# Designing an antibody Fv against a Pithovirus transmembrane protein

Target sequence: MSARYLEAKKVYGEDPATLLRRMEAIYIHLSQKRNITCLELLNKWIAWDLIRSLYPIVSAYEKKIN

Starting heavy and light chains, each numbered sequentially: VH: QVQLVQSGAEVKKPGSSVKVSCKASGGTSSSLSISWVRQAPGQGLEWMGWIYRKVGITNYAQKFQGRVIITADESSNTAYMELNSLKSEDTAVYYCAKNLMYLSGSGANSTIMFLDIWGQGTMVTVSS VL: DIVLTQTPLSLPVSLGDQASISCRSSQSLLDSNGKNNFHWYLQKPGQSPKLLIYKISDRASGVPDRFSGSGSGTDFTLKISRVEAEDLGVYFCSQVDSSNRITFGAGTKLELK

In silico complex, binder last:
């Protein structure tokens, strides 16, 4: 579990918990937006897929250190 | 841990089409985005386009717009690149590569992407 | 349309030399957060390209620390502090534009004298 967290940090070049929170904020923002552009639609799906990938990694890591 | 395995070499006549496959295996999730990049003998790399597989969003290089079709089959974790109206200058090795994508912000120009895993390449020879 | 100009196109070296490869972009490609979507790839003889450095300076997995990337704006540099035989091949810079399209430089061939 910690190994998956460190691997994600290396891949994305930032703390996975921070990245997850940013992806959640982006997803919520784009989900509420009217007249979304094609590029914003792509970004919404990128954010969603990252949330799905990172949430279990971050959740397991945070549970372990608490 | 993701591996990309491409279909075998092809010999084609001018005016025909070729369809190259790229199957993703390994890892916990299917590869979500695949780029296609070609390399003519002794030449550099030329990006052709990418697909974001889950929703079928595509983006093509201007040079190939109208001649290339990139598709995916989600059930088999396979992406395809079809190049139509082949000419001798289309003789090249065709690579698929995984786009690793994430966001630096919420704006339209905030997508970070790079090609972190590459397939073995597929030689396509177009000869008259 | 982005043009990436690599210099030199061919770089003959002896093993143990320092090597420096430049890539110049026709446009400054900072995103809204001041980040650059600029990367380096290495293609060794007879192999597929591989990611070498991403986001200007971050080394990919398994890339030794003798490789370093730097730059900002339009000017980017890849340095190899001590060239080894496994480093020979063609180095490509790459950048992603605001429409998420990828451009490559023409390549720099690192080869023995």

All structures and outcomes here are model predictions, not experimental results.

## Heavy S106D and G107S

Heavy S106 rests against target I26, while heavy G107 has no steady contact. With both replacements, predicted binding holds about level, and the starting design stays. D106 only grazes target R22 and I26, and S107 finds no partner.

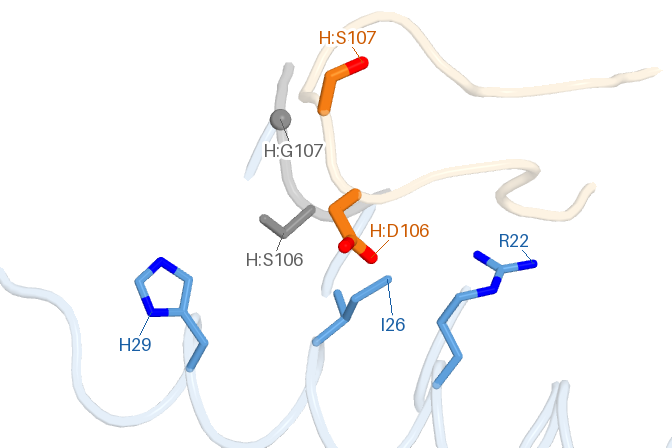
Heavy S106D and G107S near target R22, I26 and H29, with old side chains gray, new ones orange and target residues blue. Only one of the repeated predictions is pictured each time, with dashes for its possible hydrogen bonds; only those that persist from model to model count as bonds in the text.

## Heavy Y52F and L103Q

Heavy Y52 lies against target L42, W45 and I46, hydrogen bonding to D49 and the W45 backbone. Heavy L103 nestles among target M23, I26, N43 and I46, its backbone bonded to R22. Carrying both replacements, the binder is predicted to attach far less firmly.

F52 keeps the packing but, lacking a hydroxyl, loses the hydrogen bonds. Q103 bonds to target N43 but leaves I46, bringing a polar amide into largely nonpolar surroundings. Either change could be costly.

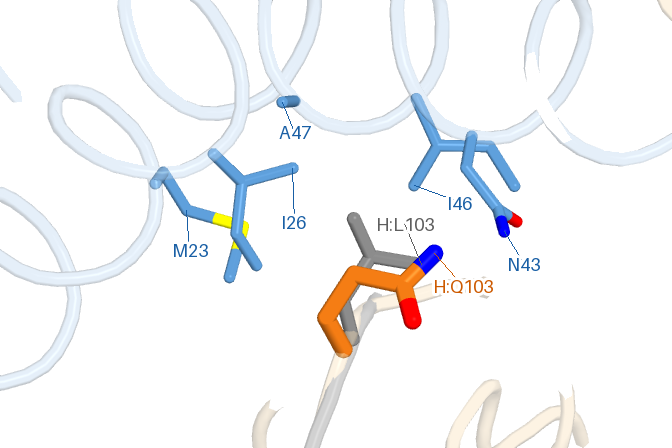
Heavy L103Q with target M23, I26, N43 and I46.

## Heavy Y102F and L103R

Heavy Y102 touches target Y12 and L50 and bonds to the Y12 backbone, while heavy L103 sits by target M23, I26 and I46. Placed in the starting design, these replacements shift predicted binding unfavorably.

F102 loses its hydrogen bond but adds target V11. R103 contacts only target N43. Losing leucine's nonpolar packing is a plausible cause, though the edits are not separated.

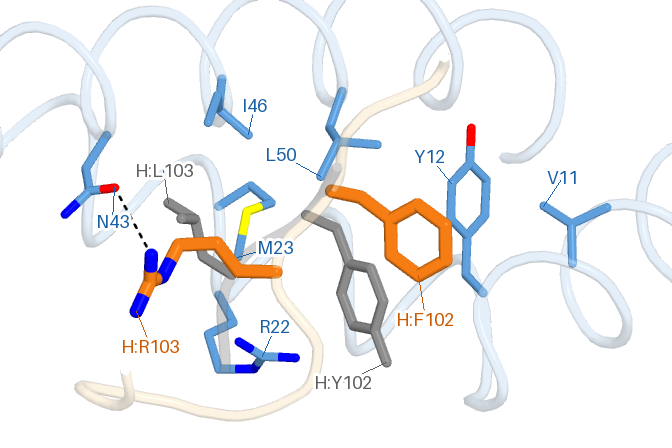
Heavy Y102F and L103R with target V11, Y12, M23, N43, I46 and L50.

## Heavy Y52N and light K55A

Heavy Y52 spans target L42 to D49, and light K55 bonds to the target Y12 backbone. The sequence containing both replacements binds more loosely in the prediction.

N52 reaches only target L42, and A55 has no steady contact. Both shorter side chains give up hydrogen bonds, so either may be responsible.

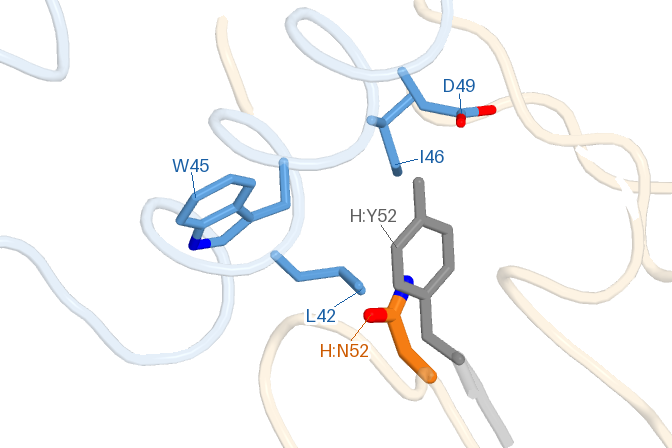
Heavy Y52N with target L42, W45, I46 and D49.

## Light Y54N

Light Y54, a framework residue, hydrogen bonds to the target K10 backbone. With asparagine here, the modelled association improves, and this mutant becomes the best design so far.

N54 makes no steady contact, and light K55 loses its bond to target Y12, while heavy S31 gains contact with target D49. These contacts do not readily explain the gain.

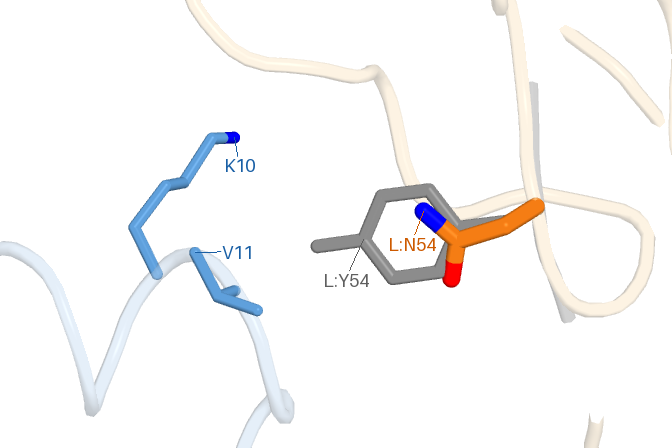
Light Y54N beside target K10 and V11.

## Heavy Y102F and light D58N

Heavy Y102 now touches target Y12 and L50 without a hydrogen bond, and light D58 has no steady partner. Predicted binding improves with this pair, and both replacements are carried forward.

F102 keeps the same packing, suggesting the hydroxyl is dispensable. N58 bonds to the target K10 backbone; unlike a charged aspartate, its amide can donate to a carbonyl. Neither edit can be credited alone.

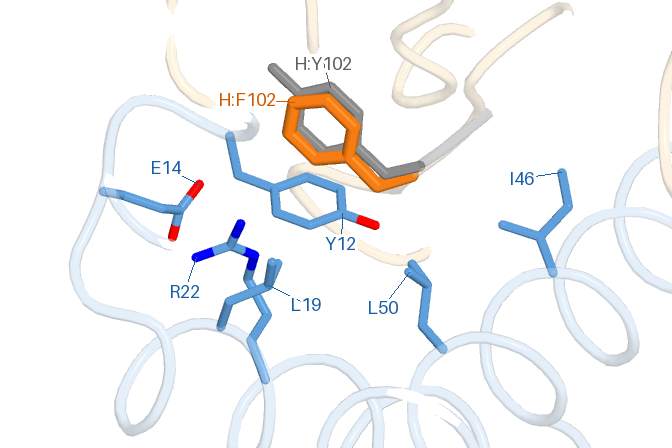
Heavy Y102F with target Y12, L19, I46 and L50.

## Heavy S110G and T111V

Heavy S110 has no steady contact, whereas heavy T111 hydrogen bonds to target N43. Carrying these replacements, the binder is expected to attach less firmly.

Valine swaps threonine's hydroxyl for a methyl and meets target I46 instead. The lost bond may matter, as may the extra loop flexibility from G110, which stays clear of the target.

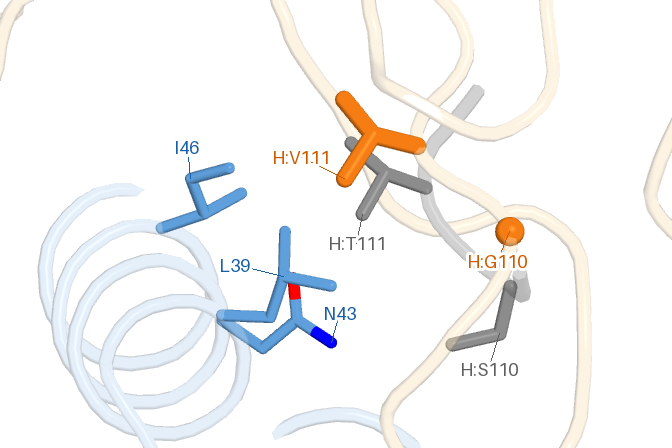
Heavy S110G and T111V near target L39, N43 and I46.

## Heavy W50Y and V55M

Heavy W50 leans on target L42, and heavy V55 on target W45. Placed in the best design so far, the replacements leave predicted binding about where it was and are not kept.

Y50 and M55 retain the same partners, suggesting some tolerance for similar aromatic and nonpolar side chains.

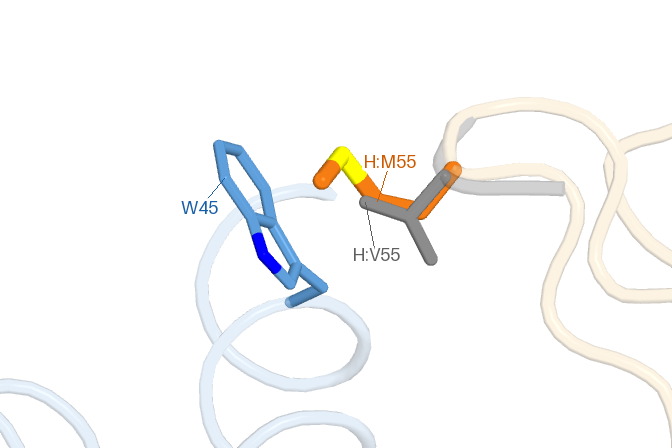
Heavy V55M beside target W45.

## Heavy G107Y and light R59K

Heavy G107 brushes target N43, and the light R59 backbone bonds to target K10. The sequence containing both replacements is predicted to bind more loosely.

Y107 reaches target H29, but K59 has no steady contact and heavy W50 leaves target L42. The new ring contact apparently fails to offset these losses.

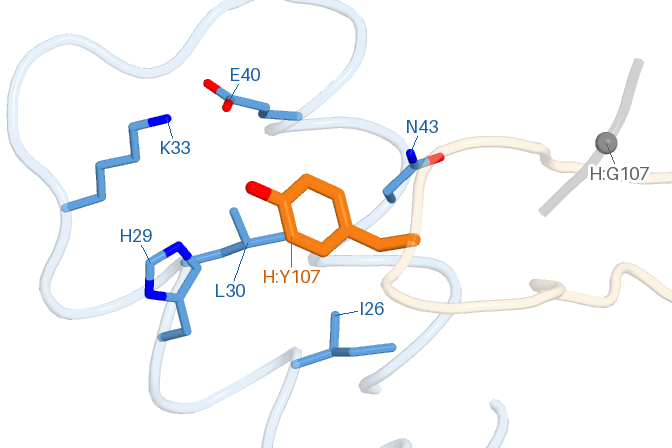
Heavy G107Y near target I26, H29 and N43, with the old binder laid onto the new pose.

## Light N54F and S61E

Light N54 grazes target V11, and light S61 has no steady contact. With both replacements, the modelled association seems to hold, and the best design so far stays.

F54 lies against target V11, Y12 and G13, but E61 approaches the like-charged target E7, and light N58 loses its bond to target K10. Gains and losses may cancel.

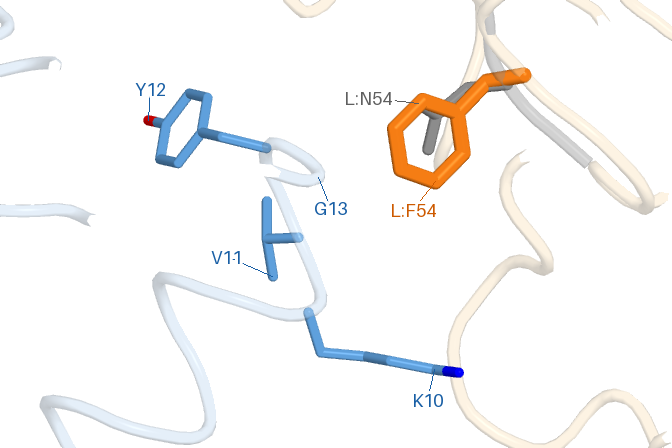
Light N54F with target K10, V11, Y12 and G13.

## Heavy S106D

Heavy S106 only skims target I26 at this stage. With aspartate as the sole replacement, predicted binding worsens.

D106 has no steady contact. A charge with no partner may be poorly suited to this spot, although the earlier pairing with heavy G107S showed no clear penalty.

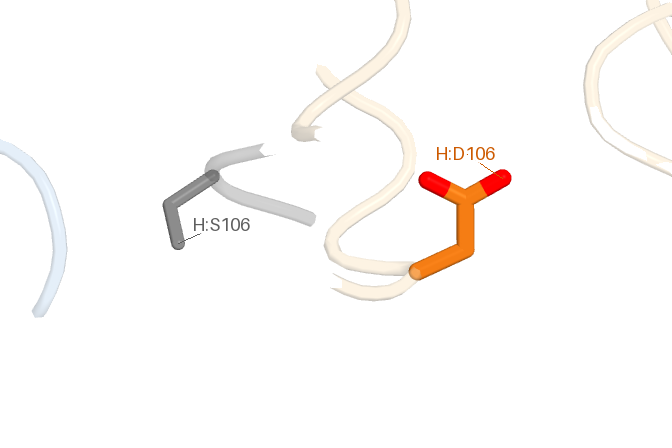
Heavy S106D, with the old binder laid onto the new pose and no target residue close enough to draw.

## Heavy L32H and L100I

Heavy L32 touches target D49, while heavy L100 lightly brushes target V11 and Y12. Carrying both replacements, the binder is predicted to attach more firmly, making this the best design so far.

H32 offers target D49 a polar neighbor, and I100 settles against target Y12. Either could help. The gain comes even though heavy Y52 loses its bond to the target W45 backbone and heavy F102 leaves target L50.

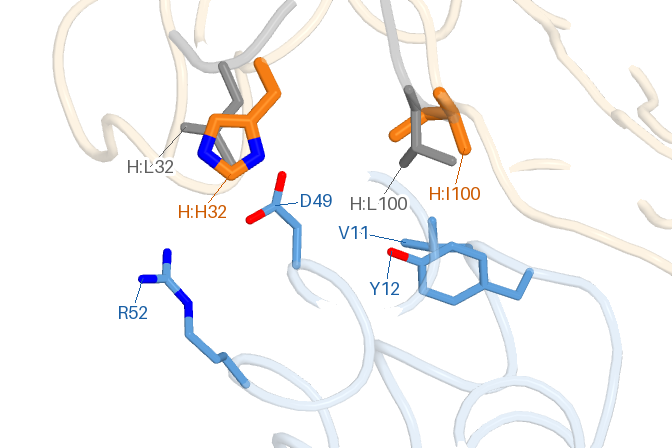
Heavy L32H and L100I with target V11, Y12, D49 and R52.

## Heavy S106D and light R59Y

Heavy S106 again rests against target I26, and the light R59 backbone bonds to target K10. Placed in the best design so far, these replacements shift computed binding unfavorably.

D106 just skims target R22 and I26, and Y59 grazes target K10 without the bond. Both substitutes for light R59 lose that backbone bond, so its side chain may help position the loop.

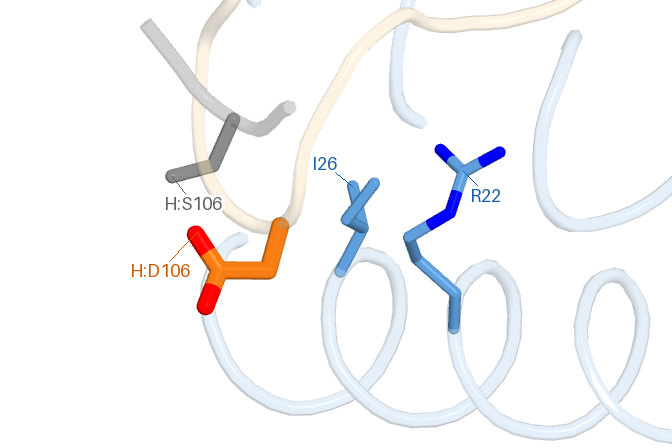
Heavy S106D near target R22 and I26, with the old binder laid onto the new pose.

## Heavy L103W

Heavy L103 fits among target M23, I26, N43 and I46, with its backbone bonded to R22. The sequence containing tryptophan here is predicted to bind far more loosely.

W103 keeps target R22, M23 and I26 but loses N43 and I46, and heavy S106 leaves I26. Like glutamine and arginine, tryptophan misses target I46, suggesting that this pocket needs leucine's shape as well as its nonpolar character.

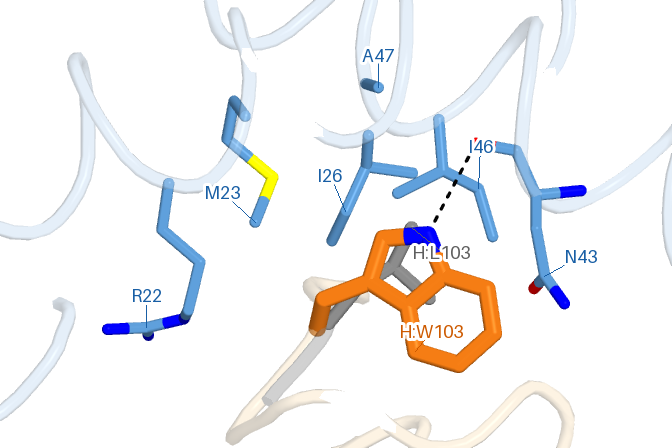
Heavy L103W with target R22, M23, I26, N43 and I46.

## Heavy Y52V

Heavy Y52 covers target L42 and I46 and hydrogen bonds to D49. With valine here, the modelled association deteriorates sharply.

V52 reaches only target L42. Heavy W50 also leaves that residue, and heavy K54 loses its salt bridge to target D49. Phenylalanine, asparagine and valine all lose tyrosine's bond to D49, so a hydroxyl held out on a ring is probably important.

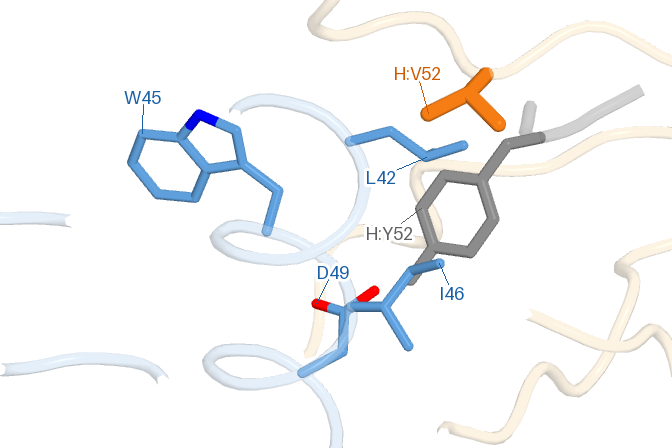
Heavy Y52V with target L42, W45, I46 and D49.

## Heavy T111Y

Heavy T111 now makes only glancing contact with target N43 and I46. With tyrosine in its place, predicted binding worsens.

Y111 presses against both and hydrogen bonds to N43, but heavy L103 loses target M23 and I46, and heavy S106 loses target I26. The ring seems to gain its contacts by displacing a more valuable neighbor.

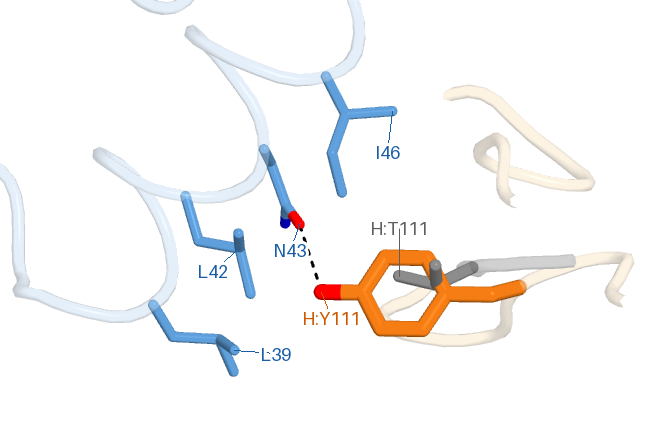
Heavy T111Y with target L39, L42, N43 and I46.

## Heavy S110G and T111V with heavy H32 and I100

Heavy S110 still has no steady partner, and heavy T111 brushes target N43 and I46. Carrying this pair again, the binder is expected to attach less firmly.

V111 meets target I46, G110 stays clear, and heavy S106 leaves target I26. There is no steady T111 hydrogen bond to lose this time, so a disturbed loop shape may better explain both results.

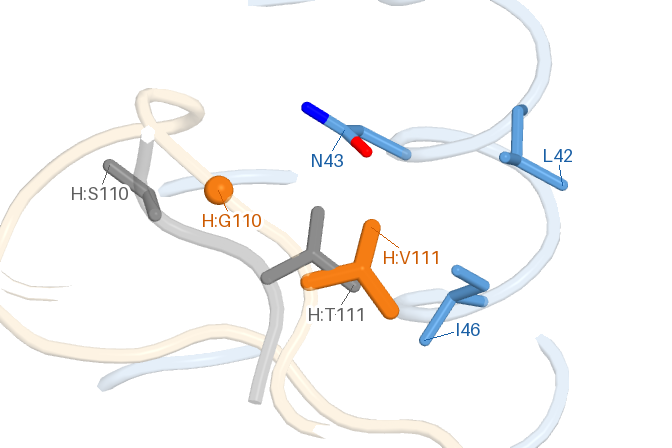
Heavy S110G and T111V near target L42, N43 and I46.

## What this target wants from a binder

The best design overall carries heavy L32H, L100I and Y102F with light Y54N and D58N. Its predicted binding is far better than the start's, and its interface is modelled with confidence.

Final sequences: VH: QVQLVQSGAEVKKPGSSVKVSCKASGGTSSSHSISWVRQAPGQGLEWMGWIYRKVGITNYAQKFQGRVIITADESSNTAYMELNSLKSEDTAVYYCAKNIMFLSGSGANSTIMFLDIWGQGTMVTVSS VL: DIVLTQTPLSLPVSLGDQASISCRSSQSLLDSNGKNNFHWYLQKPGQSPKLLINKISNRASGVPDRFSGSGSGTDFTLKISRVEAEDLGVYFCSQVDSSNRITFGAGTKLELK

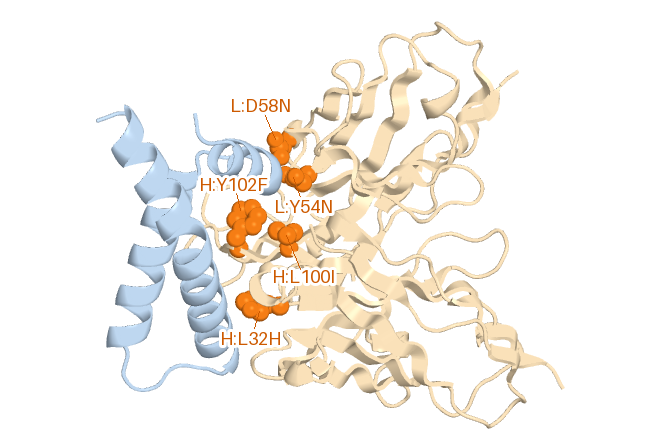
The final complex, with the target pale blue, the binder pale orange and side chains that differ from the start as orange spheres.

The predictions most clearly favor keeping heavy L103, a branched nonpolar side chain among target M23, I26 and I46, and heavy Y52, whose ring covers target L42 and I46 while its hydroxyl reaches D49. Heavy H32 and K54 supply polar and positive neighbors for target D49. Heavy 50 and 55 appear to accept similar aromatic and nonpolar substitutes against target L42 and W45.

Around target Y12, the favored design places nonpolar heavy I100 and F102. Light N54, K55 and N58 hydrogen bond to the target backbone from K10 to Y12, and the light R59 backbone bonds to target K10.

The predictions argue against polar, charged or bulky residues at heavy 103, shorter side chains at heavy 52, aspartate at heavy 106, tyrosine at heavy 111 and the heavy S110G and T111V pair. Replacing light R59 also looks risky, though it is only tried alongside other edits. Above all, they disfavor new contacts that come at the expense of heavy Y52 or L103.